# Designing a nanobody against TFB5

The starting design is a 118-residue nanobody that sits across a strand and a helix of TFB5, a subunit of general transcription and DNA repair factor IIH, here from Heterotrichida.

Target sequence: MVKKSEGIFICCDEPIKQYLRYLDQNHKFIIRDLGEGQLFIRQDAIKSVKEWVEEYLDQQTFRKPESANNFTN

Starting nanobody: QVQLVQSGGGLVQAGGSLRLSCAASVRISSFHPMGWYRQAPGKQRELVADIFSGGSILYADSGKGRFTISRDNAKNTVYLQMNRLKPEDTAVYYCHARERGRGGEPAWGQGTQVTVSS

Predicted complex (target, then binder):
């Protein structure tokens, strides 16, 4: 039986890409590294990758203490 | 209690374009991701595109280079621009969004039929 590769293209910031490349060492989900914030991953890894990216962004979207007010400038 | 209201869709000839919209009842900055799945008759629902709060994007291979996801935070709306449509893109398209911090409980829109005739 011949199957064509199916997958998902990820376009992301370099820190997220490096995080995913780190995870790939154990989970083996990257089919091709496309350079410049882009990856092509296995379709069966979609759920895991979405959860990992969500978790990463939850930590980044935690509001940092910030004394500077940027609302006006 | 998030409500997602979809618009767009319809019947189009192969090679044509459609733009789908999905408006949320709350600020979309609290979601990651927001995006679209689709389901053709007799097939399972599959990812089309997702956009995360930080701007990261996932695209299914089947629409790569033809579909573009974007969002307008001021209008609480996410858009899917579909170009060079093919008959195999015929499906019901569902908007979805997942609230941050609400573990695996996505909201879904009502569904929009897209039919591409040859």
């Amino acid at each position: 039986m011949v199957k064509k590769s199916e997958g998902i293209f990820i376009c992301c910031d370099e820190p997220i890409k490096q995080y995913l490349r780190y995870l790939d060492q154990n989970h083996k989900f990257i089919i091709r590294d496309l350079g410049e914030g882009q990856l092509f991953i296995r379709q069966d890894a979609i759920k895991s990758v979405k959860e990992w990216v969500e978790e990463y962004l939850d930590q980044q979207t935690f509001r940092k203490p910030e004394s500077a007010n940027n609302f006006t400038n | 209690q998030v409500q997602l209201v979809q618009s767009g869709g319809g019947l189009v000839q192969a090679g044509g374009s459609l733009r789908l919209s999905c408006a949320a009842s709350v600020r979309i900055s609290s979601f990651h991701p927001m995006g679209w799945y689709r389901q053709a008759p007799g097939k399972q629902r599959e990812l089309v595109a997702d956009i995360f709060s930080g701007g990261s994007i996932l695209y299914a291979d089947s629409g790569k280079g033809r579909f573009t996801i974007s969002r307008d935070n001021a209008k609480n709306t996410v858009y899917l621009q579909m170009n060079r449509l093919k008959p195999e893109d015929t499906a019901v398209y569902y908007c979805h969004a997942r609230e941050r911090g609400r573990g695996g409980e996505p909201a879904w829109g009502q569904g929009t039929q897209v039919t591409v005739s040859s």

All structures and binding changes here are computed, and none has been checked by experiment. Numbering is sequential along each chain, not by an antibody scheme, and residues belong to the nanobody unless marked as the target's.

Along the strand, I57, Y59 and D61 make backbone hydrogen bonds with target C11, F9 and G7, respectively. On the helix, D50 forms a salt bridge with target K50, and R98 forms one with target E54. F52 lies against this helix, while L58 touches both helix and strand. Each design is compared with the reference, the best so far, which is initially this nanobody.

## 1. H96I

What does H96I, in CDR3, do to binding?

Result: Predicted binding is about the same. Histidine only grazes target K50, and isoleucine makes no lasting contact. R100 also lets go of target T61, at no evident cost.

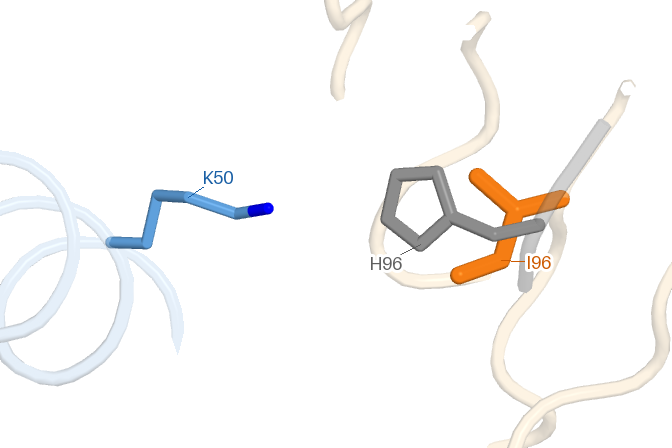
H96I near target K50, with the old side chain gray, the new one orange and target residues blue. The close-ups each come from a single predicted structure, whose polar contacts are dashed; the discussion ignores those that don't recur across predictions.

## 2. L58Y

How does the CDR2 mutation L58Y fare?

Result: It scores below the reference. Leucine nestles against target I8, I10 and K50, whereas the tyrosine design has no reliable placement. The larger ring may not fit between strand and helix.

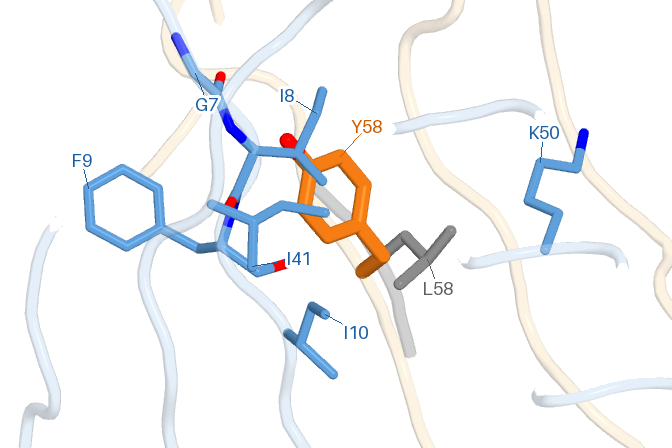
L58Y overlaid on the earlier pose, near target I8, I10 and K50.

## 3. P33W+F52W+H96W

What follows from P33W+F52W+H96W, one tryptophan in each CDR?

Result: The design scores level with the reference and is not kept. W33 retains proline's contact with target E54, adds a hydrogen bond to it and reaches target K50. Of phenylalanine's partners, target K50, V53, E54 and L57, W52 keeps only V53. W96, like histidine, just brushes target K50. Gains and losses may cancel.

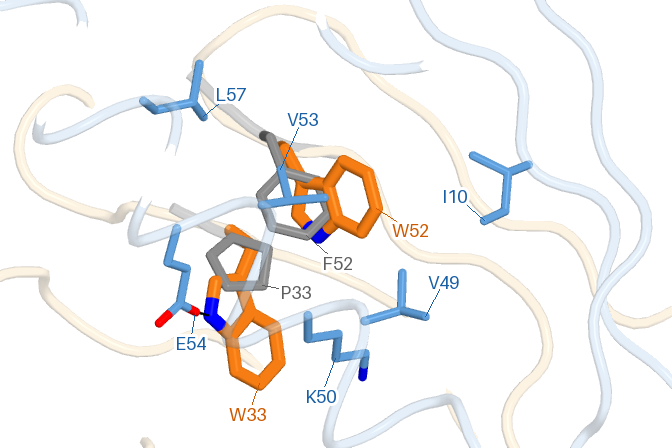
F52W and P33W near target K50, V53, E54 and L57.

## 4. L58E

What is the effect of an acid at position 58, L58E?

Result: Predicted binding is weaker, and no dependable pose emerges. A carboxylate is probably costly to bury where leucine meets the nonpolar target I8 and I10, even with target K50 nearby.

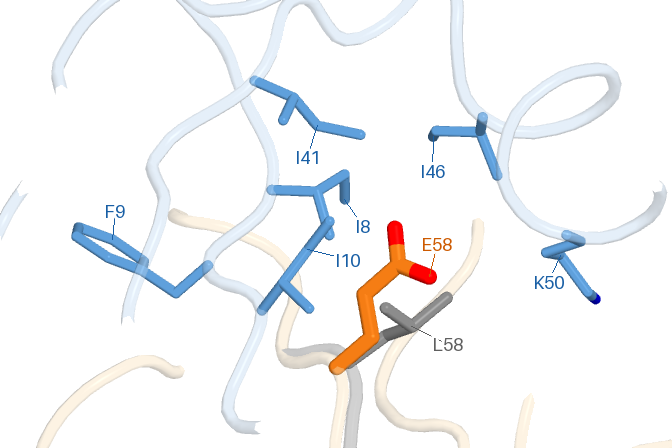
L58E overlaid on the earlier pose, near target I8, I10 and K50.

## 5. D50A

How does D50A, in CDR2, compare?

Result: It is a predicted loss. Alanine cannot replace aspartate's salt bridge with target K50, and the nanobody's placement becomes uncertain, suggesting that this charge pair anchors it.

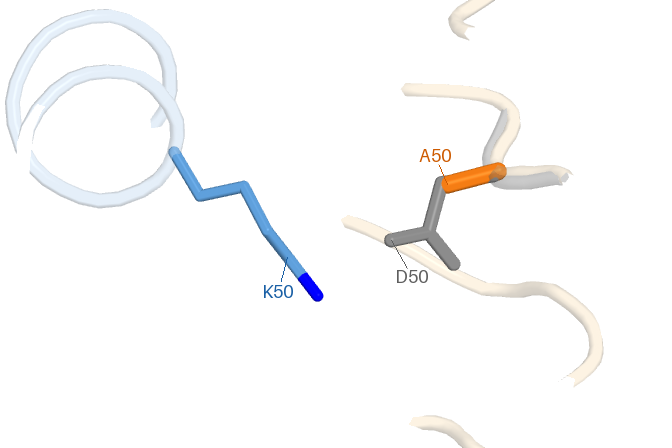
D50A overlaid on the earlier pose, beside target K50.

## 6. R98Q

What happens with R98Q, in CDR3?

Result: The design is less likely to bind, by the model, and has no clear pose. Glutamine can form hydrogen bonds but lacks the charge that pairs arginine with target E54, which probably explains the loss.

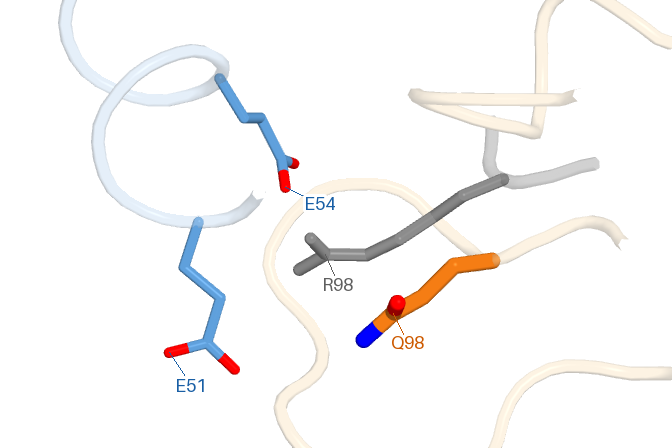
R98Q near target E51 and E54.

## 7. S56R

How does the CDR2 mutation S56R score?

Result: It scores below the reference. Serine rests against target C12, and a long, charged arginine may be hard to accommodate there. The modelled complex is too uncertain to show its contacts.

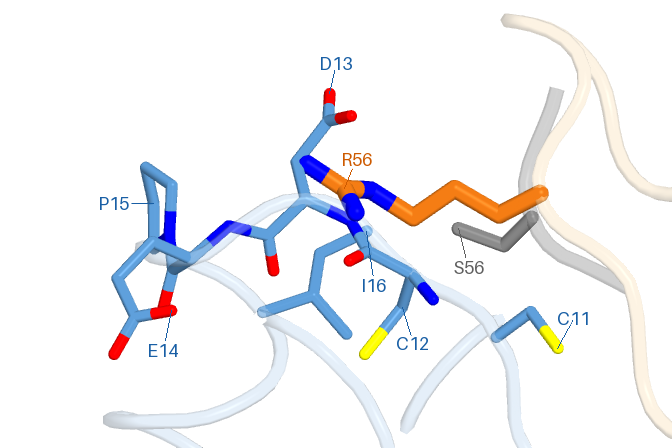
S56R overlaid on the earlier pose, near target C12, D13 and I16.

## 8. Y59D

What does Y59D, also in CDR2, change?

Result: The design is a poorer predicted binder, without a trustworthy pose. Tyrosine bonds to target F9 through its backbone, which aspartate could also do in principle. The difficulty may be a charge beside that nonpolar target ring.

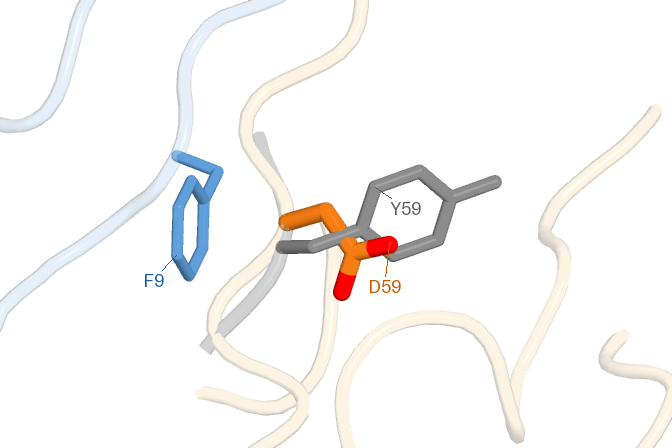
Y59D overlaid on the earlier pose, beside target F9.

## 9. L58G

What if L58G removes the side chain at position 58?

Result: Predicted binding is weaker, and the model cannot place the nanobody reliably. Glycine presumably leaves a gap against target I8, I10 and K50, and may loosen the nanobody's strand.

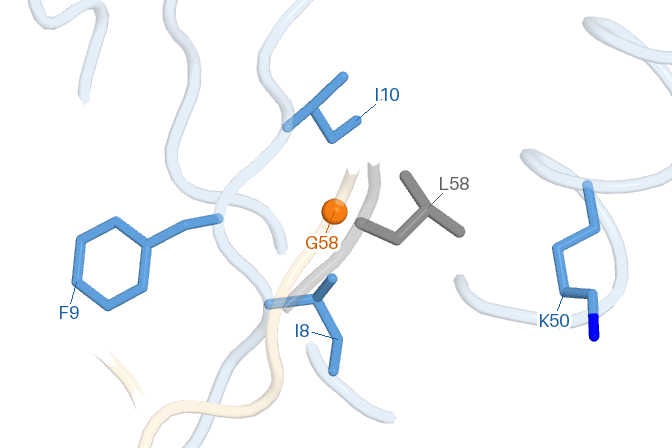
L58G overlaid on the earlier pose, near target I8, I10 and K50.

## 10. D50L+I57Y+L58Y

How does CDR2 respond to D50L+I57Y+L58Y?

Result: This is a predicted loss, with no settled pose. The design gives up the charge facing target K50 and includes L58Y, already unfavorable alone. The effect of I57Y, where the backbone pairs with target C11, cannot be separated out.

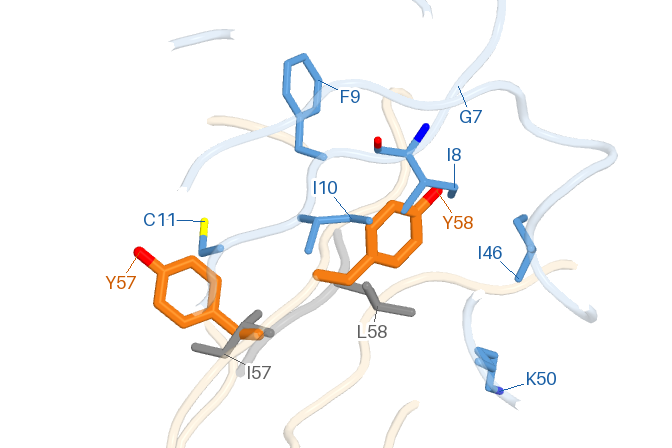
L58Y and I57Y overlaid on the earlier pose, near target I8, I10, C11 and K50.

## 11. I57W

What does a bulkier residue at position 57, I57W, do?

Result: Predicted binding is essentially unchanged, so the starting design remains the reference. Tryptophan keeps the backbone bond with target C11 and adds packing against it. Losses elsewhere may offset this: F52 leaves target K50, L58 leaves target I8, and D61 loses its bond to target G7.

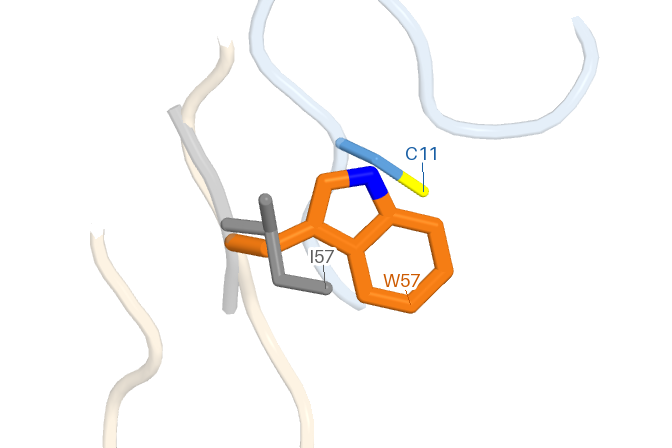
I57W beside target C11.

## 12. F52Y

What comes of adding a hydroxyl in CDR2 with F52Y?

Result: It brings a predicted gain, and this design becomes the reference. The ring still covers target V53, E54 and L57, but leaves target K50, which framework L47 now touches. The pose shifts, and H32 trades its hydrogen bond with target D58 for bonds to the backbone of target E54 and D58. S56 loses target C12, and I57 its bond to target C11. With so much moving, no single contact explains the gain.

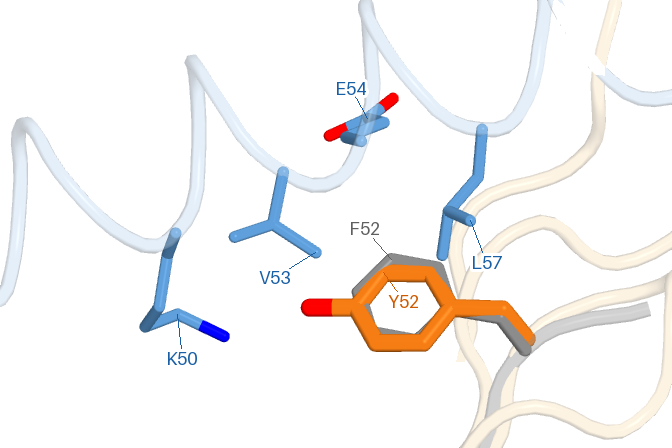
F52Y near target K50, V53, E54 and L57, with the old nanobody overlaid on the new pose.

## 13. S53I+S56L+R102Y

How does S53I+S56L+R102Y, spanning CDR2 and CDR3, compare?

Result: Predicted binding is far stronger, and all three mutations join the reference. Beforehand, S56 hydrogen-bonds to target D13 and touches target L57. Leucine instead settles against target I10, C12, I16 and V53. As the pose shifts, I57 and Y59 regain their backbone bonds to the strand and L58 meets target K50, while H32 loses its bonds to the helix backbone.

Positions 53 and 102 make no lasting target contact before or after. Burying L56 in a nonpolar patch is therefore a plausible cause, but no design isolates it.

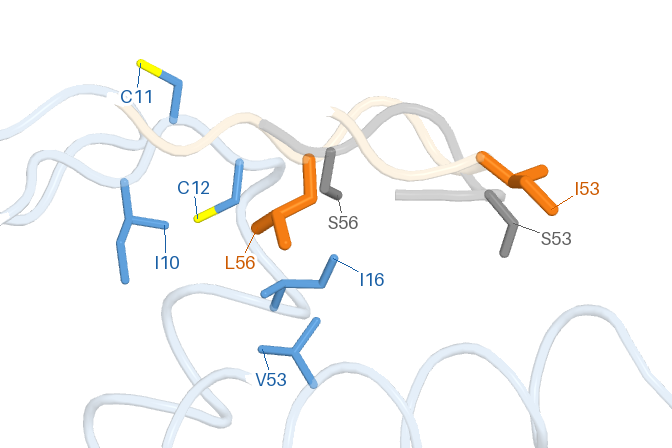
S56L and S53I with target I10, C12, I16 and V53, the old nanobody overlaid on the new pose.

## 14. Y59L

What happens when Y59L replaces a ring with a branched chain?

Result: The design scores above the reference and replaces it. The backbone bond to target F9 survives, while tyrosine's contact with target C11 disappears. Y52, L56 and R100 also lose packing with target V53, I16 and F62, respectively, so the contacts do not explain the gain. Taken with Y59D, it suggests that a nonpolar side chain suits this spot.

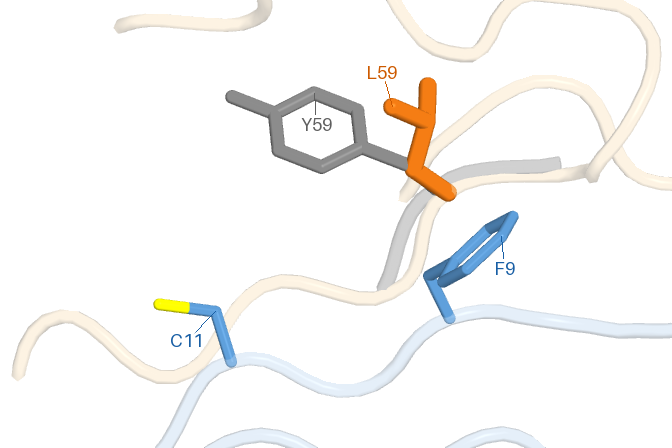
Y59L near target F9 and C11.

## 15. Y52K

How does a positive charge at position 52, Y52K, fare?

Result: It is a large predicted loss. Tyrosine hydrogen-bonds to target E54 and lies against target E54 and L57, whereas lysine merely skims target K50. The pose moves, breaking the Y37 bond to target K50 and the R98 salt bridge to target E54. Lost ring packing and repulsion between the lysines may both contribute.

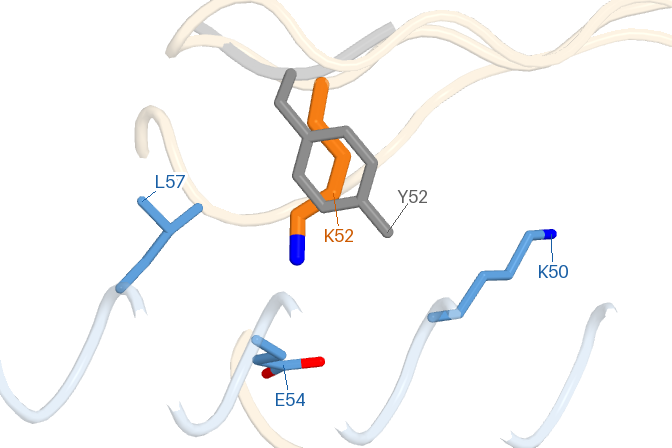
Y52K near target K50, E54 and L57.

## 16. G55T

What is the effect of G55T, in CDR2?

Result: The design scores about even with the reference, which stays. Glycine hardly reaches target C11, while threonine hydrogen-bonds to the backbone of target D13. The G101 backbone also bonds to target D58. Such bonds may do little more than replace ones to water.

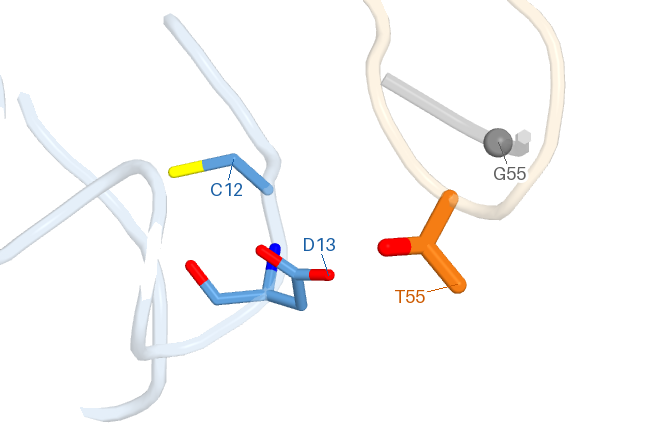
G55T near target C12 and D13.

## 17. Y52E

How does a negative charge at position 52, Y52E, fare?

Result: The design is a poorer predicted binder. Glutamate exchanges tyrosine's contacts with target E54 and L57 for packing and a salt bridge with target K50. In the shifted pose, I53 takes over target E54 and L57, but Y37 and L58 lose target K50. The new charge pair apparently cannot make up for the ring.

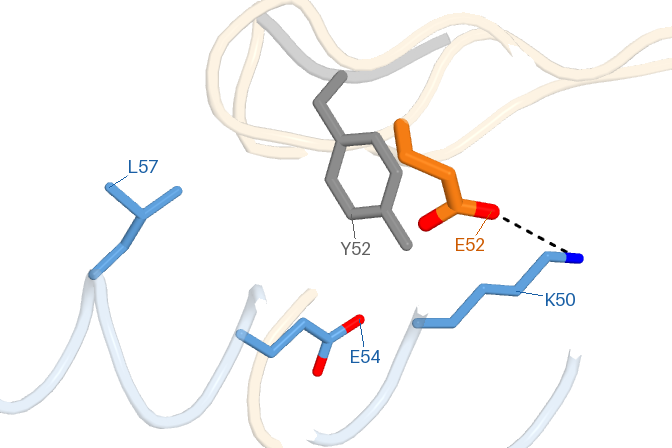
Y52E near target K50, E54 and L57.

## 18. G103P+E105T+P106R

What does G103P+E105T+P106R do in CDR3?

Result: Predicted binding hardly changes, and the mutations are not kept. None of the original residues holds the target steadily, and of the new ones only R106 does, through a salt bridge with target E54. R98 adds a bridge to target D58, and Y52 replaces Y37 in bonding to target K50. Extra salt bridges may be worth little if exposed to water.

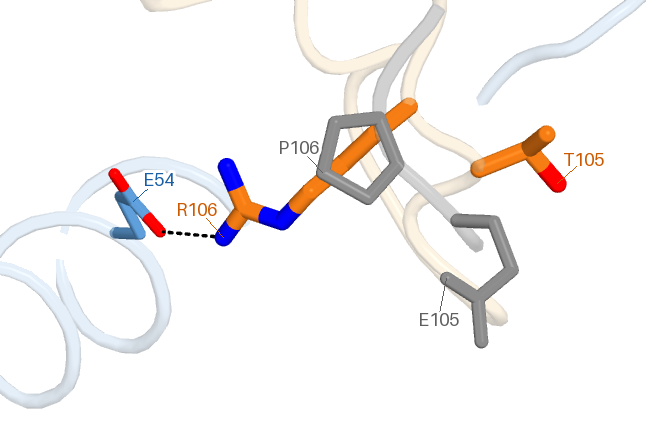
P106R and E105T with target E54, the old nanobody overlaid on the new pose.

## What TFB5 wants from a binder

The best is design 14, which carries F52Y+S53I+S56L+Y59L+R102Y. It scores far above the start and has a confidently modelled interface.

Final nanobody: QVQLVQSGGGLVQAGGSLRLSCAASVRISSFHPMGWYRQAPGKQRELVADIYIGGLILLADSGKGRFTISRDNAKNTVYLQMNRLKPEDTAVYYCHARERGYGGEPAWGQGTQVTVSS

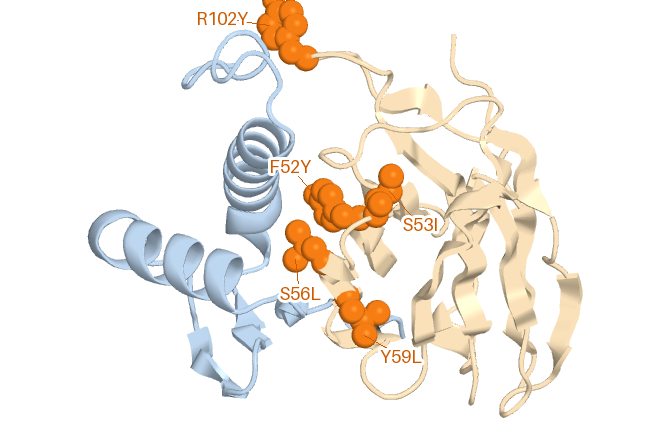
The final complex, with the target pale blue, the nanobody pale orange and side chains that differ from the start as orange spheres.

Along the target's strand, the predictions favor backbone pairing from positions 57, 59 and 61, supported by medium-sized nonpolar side chains. L58 fits against target I10 and K50, and scores above tyrosine, glutamate and glycine. Leucine is also preferred at 59. L56 covers target C12 and V53, though its benefit is seen only in combination.

On the helix, they favor complementary charges, with D50 facing target K50 and R98 facing target E54, and a tyrosine at 52 that both packs and hydrogen-bonds. They disfavor removing either charge or placing charged residues like those tried at 52, 56, 58 and 59. Extra bulk at 57 and added polar contacts from 55 or CDR3 bring no clear predicted gain.